# Fitting a nanobody to the helical face of TusA

The surface this nanobody covers is built mostly from helices, with a short stretch of loop at one edge. It mixes exposed leucines, prolines and aromatic rings with polar and charged side chains. It belongs to tRNA 2-thiouridine synthesizing protein A (TusA) from Allopseudospirillum japonicum.

Target: MQSTPAQAAFTPAFSVDHTLDARGLVCPLPLLKTKHCLLQLEVGQVLYVLAEDTGAWTDIPAFVRHSQQHTLLDAQHTATGYHFWIRKGESLFSRSV

Starting nanobody: QVQLQESGGGLVQPGGSLRLSCAASGDVSSIKIVGWYRQAPGHQRELVAVKYASGYLDYTESVKGRFTISRDNARKMVYLQMNSLKPEDTAVYYCNAARMLTIRGKIVFEDYWGQGTQVTVSS

Co-folded model of the target and the binder:
């Protein structure tokens, strides 16, 4: 399952289209704002989220996975907080067409 | 290991109600996220409802206002109350529980699934 990452400490391979700084917010606010930002993006665009609340480390990746739409490109926990890169995807309804 | 077993499905007329139950057993103390999915013939399995670790509840748009997810930790149960059922709700419904681990800075999901319970809404 685990591969050897060539760029595990960085995300230089993709552009960020929108940044959400959710530090200082407590759950569920980081998750709700992430969801709202993704609604406003176009398919294929990348949202970068920075959060501090420990609940965000759990809920944001879970939301992306449960959406069956978006892709979690990377997630990192560093001294500055929790970092997420999320690509907006097509909905299941669009994909089935 | 976590084991999930759904019950409460069946045949119901449009406008009717059902309550699905999901009994969890095994090491459930680390399960923070629970949900319900459904799969109709010819479709991919889709999310219906989720309760996040924060307690936030989210629903797919087509069921908002009609379905309610809940969890009873003491009884190790997850429920889905389905009201105002429509023929398009016909599907096999699956209970899901998720454990998220962080291993060397990487997120790993362990998902547990029930075997499903059939809900049929037919006039």
């Amino acid at each position: 399952m685990q591969s050897t990452p060539a760029q595990a400490a960085f995300t230089p391979a993709f552009s960020v289209d929108h940044t959400l700084d959710a530090r200082g917010l407590v759950c569920p606010l980081p998750l709700l704002k992430t969801k709202h930002c993704l609604l406003q993006l176009e398919v294929g665009q990348v949202l970068y989220v920075l959060a501090e609340d420990t609940g965000a480390w759990t809920d944001i990746p879970a939301f992306v996975r449960h959406s069956q739409q978006h892709t979690l490109l990377d997630a990192q926990h560093t001294a500055t907080g929790y970092h997420f890169w999320i690509r907006k995807g097509e909905s299941l309804f669009s994909r089935s067409v | 290991q976590v084991q999930l077993q759904e019950s409460g499905g069946g045949l119901v007329q449009p406008g009717g109600s059902l309550r699905l139950s999901c009994a969890a057993s095994g090491d459930v103390s680390s399960i923070k996220i629970v949900g319900w999915y459904r799969q109709a013939p010819g479709h991919q399995r889709e999310l219906v409802a989720v309760k996040y670790a924060s307690g936030y509840l989210d629903y797919t748009e087509s069921v908002k206002g009609r379905f309610t997810i809940s969890r009873d930790n003491a009884r190790k149960m997850v429920y889905l109350q389905m009201n105002s059922l429509k023929p398009e709700d016909t599907a096999v419904y699956y209970c899901n529980a998720a454990r998220m681990l962080t291993i060397r800075g990487k997120i790993v999901f362990e998902d547990y699934w029930g075997q499903g319970t059939q809900v049929t809404v037919s006039s």

Numbering is sequential along each chain and follows no antibody scheme. At the start, the binder's CDR2 loop lies across target L31, K35 and D59, while CDR3 covers target W57, P61 and R65. Every structure and binding outcome here is a computer prediction, and none has been measured.

## Round 1: I33V

Trimming a CDR1 side chain with I33V leaves predicted affinity about the same. Isoleucine rests against target T58 and A62, whereas valine meets A62 and H66. Binder Y37 gains a hydrogen bond to target H66, but binder Y56 loses its bond to target K35, so the changes may cancel. The starting design remains the current lead.

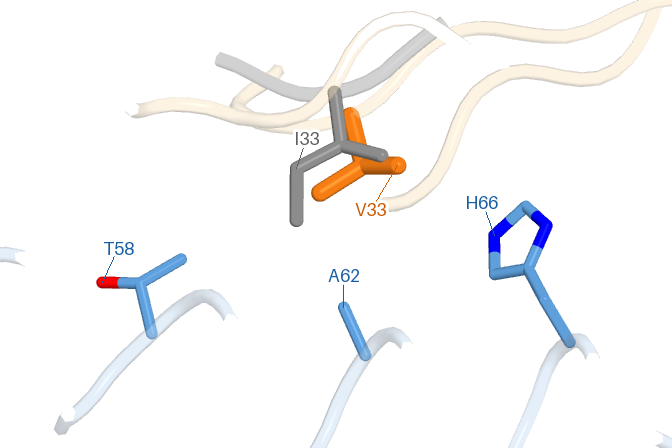
I33V beside target T58, A62 and H66, with the old side chain gray, the new one orange and target residues blue. In every panel, a dashed line is a polar contact in that particular model; the text counts only contacts that most of the models share.

## Round 2: K106L

K106L, in CDR3, is disfavored by the calculation. Neither lysine nor leucine keeps a steady hold on the target. The hydrogen bond between binder Y56 and target K35 disappears, but that also happened harmlessly in round 1, so the contacts leave this result unexplained.

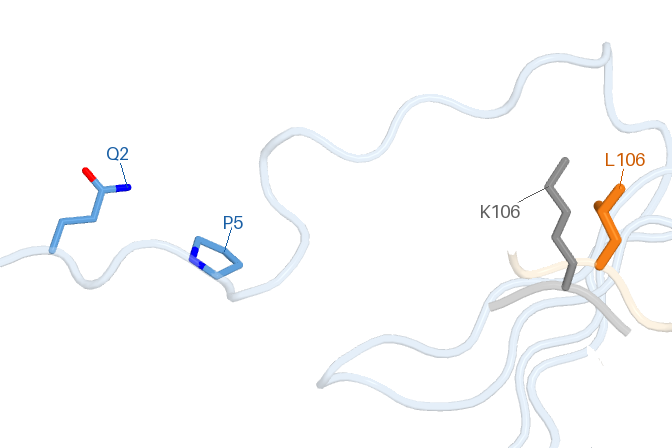
K106L, shown with target Q2 and P5.

## Round 3: K106R

At the same position, the predicted effect of K106R is neutral. Arginine only grazes target F10 and D74. Since it is tolerated where leucine is not, a positive or simply polar side chain may suit this peripheral spot. The current lead keeps its lysine.

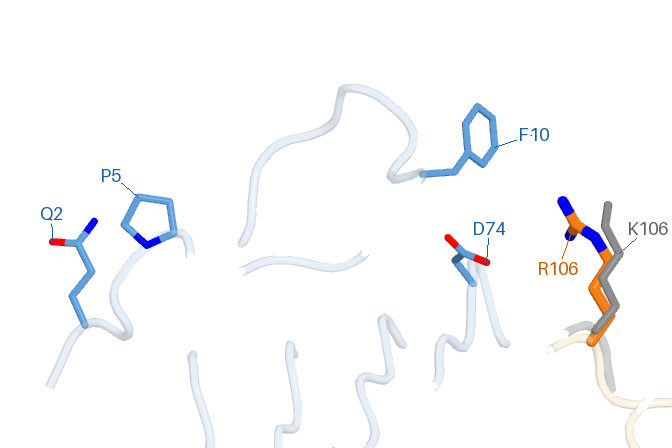
K106R with target Q2, P5, F10 and D74.

## Round 4: I107F/F109M

The CDR3 pair I107F/F109M brings a predicted loss. Phenylalanine at 107 still lies against target W57 and P61 but gives up A75, and methionine at 109 keeps target A62 and R65 but gives up P61. Both replacements are hydrophobic, which suggests a problem of shape, though neither can be blamed individually.

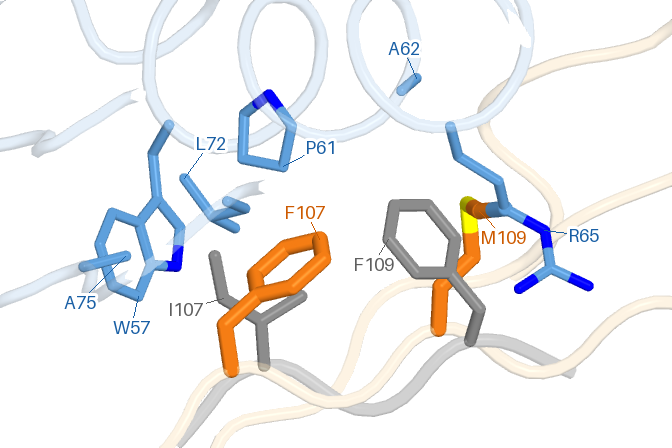
I107F/F109M among target W57, P61, A62, R65 and A75.

## Round 5: Y56K

With Y56K in CDR2, predicted affinity decreases sharply. The tyrosine covers target P28, L31 and L32 and hydrogen bonds to K35, whereas the variant cannot be placed reliably on the target. Lysine probably fits poorly because it offers no ring to that nonpolar patch and brings a positive charge near another.

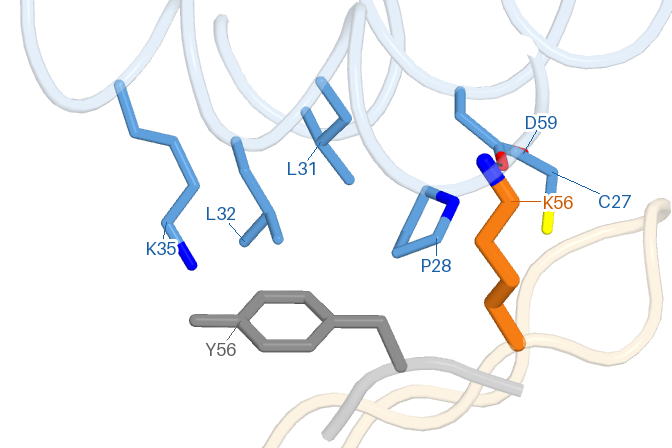
Y56K with target P28, L31, L32 and K35.

## Round 6: F109S

F109S makes little difference to predicted affinity. Serine still touches target R65 but loses the ring's contacts with P61 and A62, and packing elsewhere on target W57 and T58 thins. A new salt bridge between binder K106 and target D74 may compensate. The mutation is not kept.

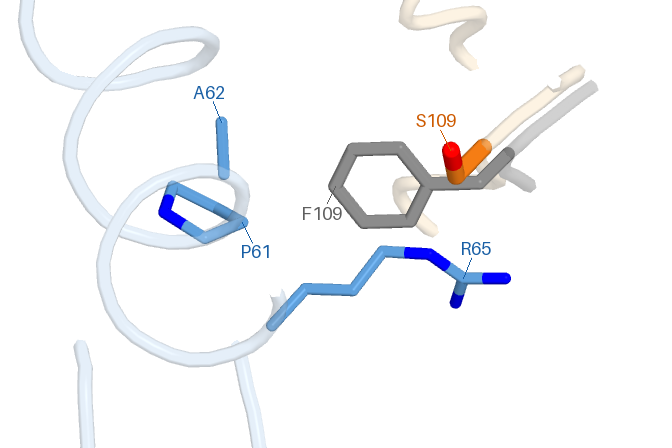
F109S next to target P61, A62 and R65.

## Round 7: A98E

A98E, in CDR3, yields a predicted gain and becomes the current lead. Alanine has no lasting contact with the target, but glutamate reaches far enough to form a salt bridge with target R65 and to hydrogen bond and pack with H66. Binder Y52 also engages that histidine, while binder V50 lets go of it. The likely benefit is an acid placed where a positive charge and a hydrogen-bonding ring sit side by side.

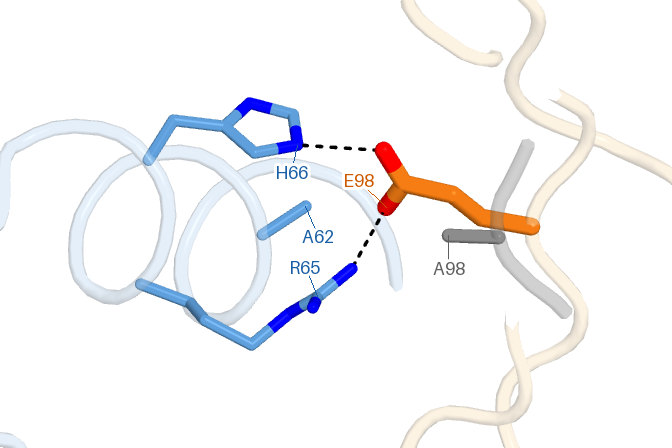
A98E with target A62, R65 and H66.

## Round 8: A53S/Y56D

The predicted effect of A53S/Y56D is strongly negative. Serine adds a hydrogen bond to target D59 but loses alanine's packing against T58. Aspartate forms a salt bridge with target K35 and still touches L31, yet leaves P28 and L32 uncovered. The mutations are not separated here, but together with round 5 they suggest that a charge is a poor substitute for the ring at 56.

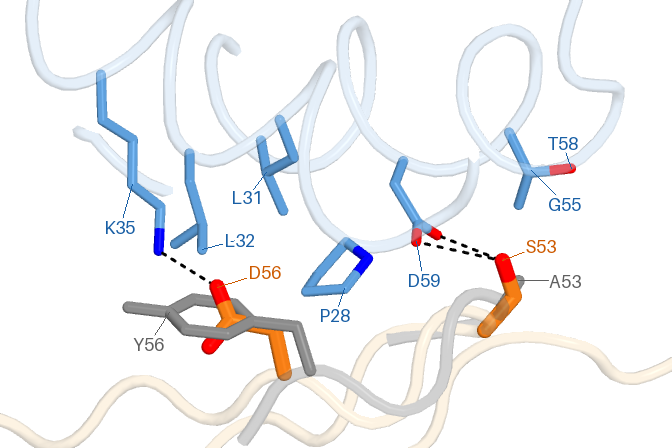
A53S/Y56D with target P28, L31, L32, K35, T58 and D59.

## Round 9: Y52K/F109D

Y52K/F109D is heavily disfavored by the calculation, and no dependable binding pose emerges. In the current lead, Y52 sits among target L31, D59, A62, F63 and H66, while F109 covers target P61, A62 and R65. Exchanging both rings for charges plausibly strips too much nonpolar packing from the interface.

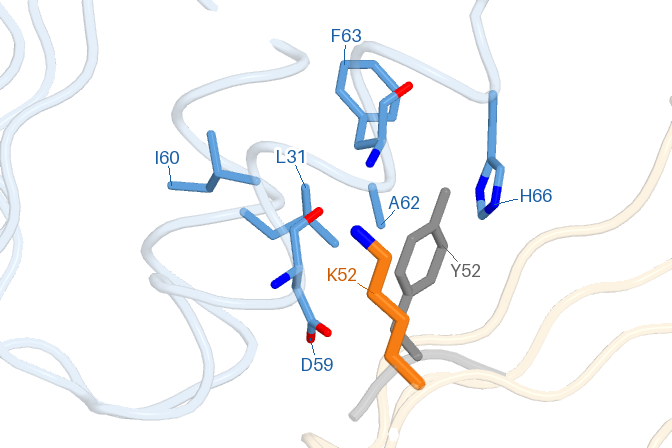
Y52K, laid onto the earlier design's pose, with target L31, D59, A62, F63 and H66.

## Round 10: A53L/T102L

Predicted affinity increases with A53L/T102L, and both mutations join A98E in the current lead. Like alanine, L53 leans on target T58 and bonds to D59 through its backbone. L102, like threonine, only brushes target W57. The new contact is between binder K32 and target T58. Extra hydrophobic bulk may help, but the contacts change little and do not show which mutation matters.

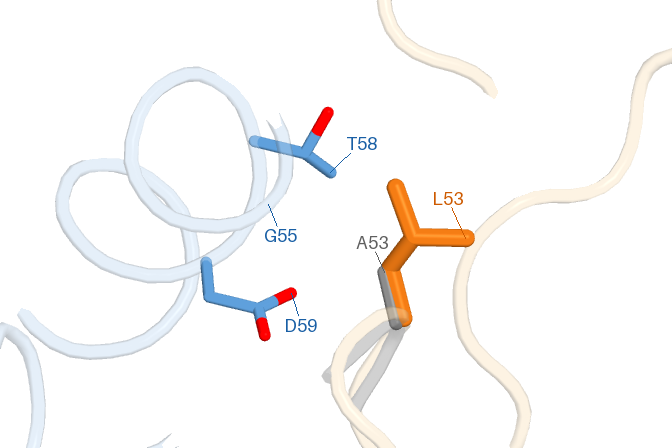
A53L beside target G55, T58 and D59.

## Round 11: E98Q/D111G

Removing two CDR3 acids with E98Q/D111G causes a large predicted loss. Glutamine preserves the hydrogen bond and packing with target H66, while glycine makes no stable contact. Neither position now forms a salt bridge with target R65. This points to charge pairing with that arginine as important, without revealing each acid's share.

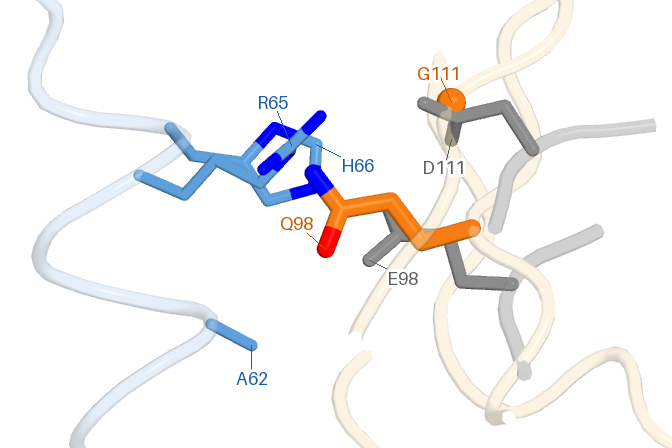
E98Q/D111G with target A62, R65 and H66.

## Round 12: D58S/I107Y

D58S/I107Y has a negative predicted effect. Tyrosine keeps isoleucine's contacts with target W57 and P61, extends to L72 and A75, and hydrogen bonds to the W57 backbone. In CDR2, however, serine gives up the salt bridge to target K35. That loss may outweigh the added packing, or a ring at 107 may itself be awkward, as round 4 also allows.

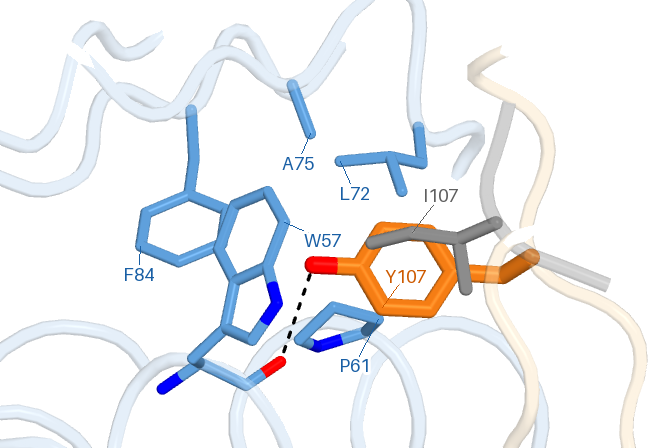
I107Y among target W57, P61, L72, A75 and F84.

## Round 13: L102V

Predicted affinity holds steady with L102V. Valine settles against target W57, which leucine only skims, but the closer contact brings no evident advantage. The position seems to accept either aliphatic side chain, and the current lead retains leucine.

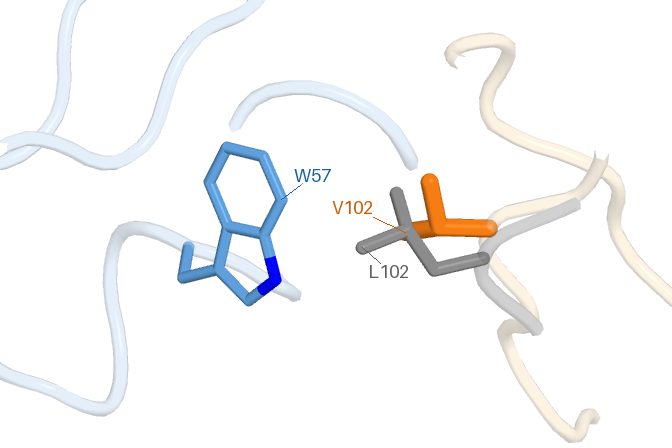
L102V beside target W57.

## Round 14: V28I/I33A

For the CDR1 pair V28I/I33A, the result is a steep predicted loss. Position 28 has no steady target contact before or after. Alanine at 33 loses target T58 and scarcely reaches A62 and H66. The binder's framework gains hydrogen bonds to target H66 and Q68, while binder Y52 and E98 loosen their hold on the histidine. The smaller side chain may let the nanobody shift unfavorably, although V28I could contribute.

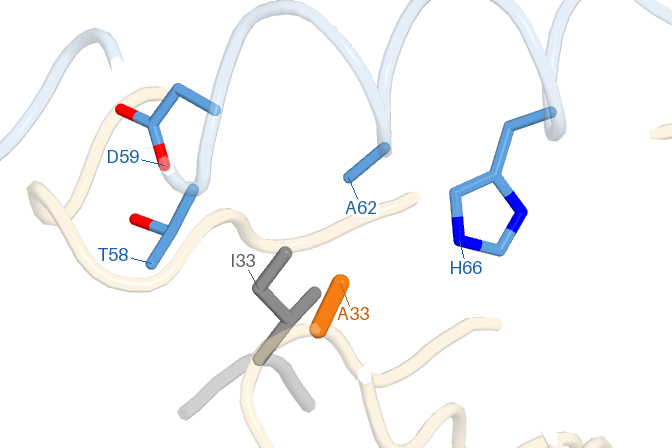
I33A with target T58, D59, A62 and H66.

## Round 15: I33V/F109D

I33V/F109D is disfavored by the calculation. Valine trades target T58 for A62, and aspartate loses the ring's packing, keeping only a faint touch on target R65. Because I33V alone was neutral in the starting design, aspartate is the likelier cause. An acid near this arginine evidently does not guarantee a salt bridge.

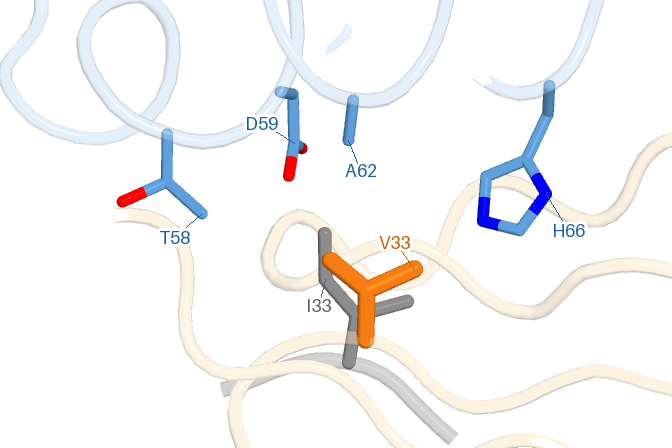
I33V with target T58, D59, A62 and H66.

## Round 16: I33L/S54R

Predicted affinity decreases greatly with I33L/S54R. Leucine contacts target A62 in place of T58. Arginine keeps serine's contact with target C27, adds G55 and forms a salt bridge with target D53, but loses the side-chain hydrogen bond to D59. A small polar residue may fit better here, though the change at 33 could share the blame.

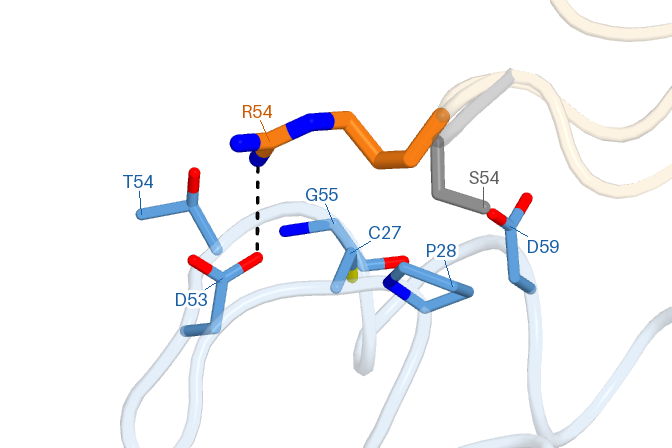
S54R with target C27, D53, G55 and D59.

## What this target wants from a binder

The best design is the one from round 10, carrying A53L/A98E/T102L. It shows a large predicted gain over the start, with a confidently modelled interface.

Final nanobody: QVQLQESGGGLVQPGGSLRLSCAASGDVSSIKIVGWYRQAPGHQRELVAVKYLSGYLDYTESVKGRFTISRDNARKMVYLQMNSLKPEDTAVYYCNAERMLLIRGKIVFEDYWGQGTQVTVSS

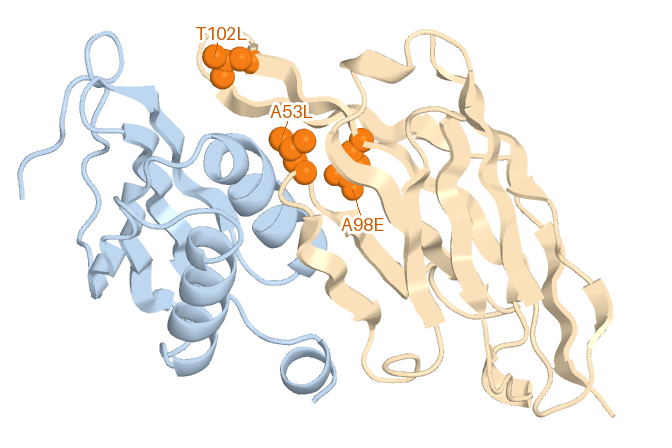
The final complex, with the target pale blue, the binder pale orange and side chains that differ from the start as orange spheres.

In CDR2, the predictions favor aromatic rings: Y56 over target P28, L31 and L32, and Y52 against target A62, F63 and H66. Around them, the favored design has a small S54 bonding to target D59 and an acidic D58 paired with target K35. In CDR3, the calculation prefers acids at 98 and 111 facing target R65, with the clearest evidence for glutamate at 98.

Aliphatic side chains at binder 33, 53, 102 and 107 line the region around target W57 and T58, though support for them comes mostly from paired mutations. Valine is tolerated at 33 or 102, and serine at 109.

The predictions argue against replacing the CDR2 tyrosines with charges, removing the CDR3 acids together, or putting leucine at 106. More tentatively, they disfavor alanine at 33, arginine at 54, rings at 107 and aspartate at 109. A new salt bridge is favored when it comes from a previously idle position such as 98, and brings no predicted gain in variants that give up existing packing or hydrogen bonds at the mutated site.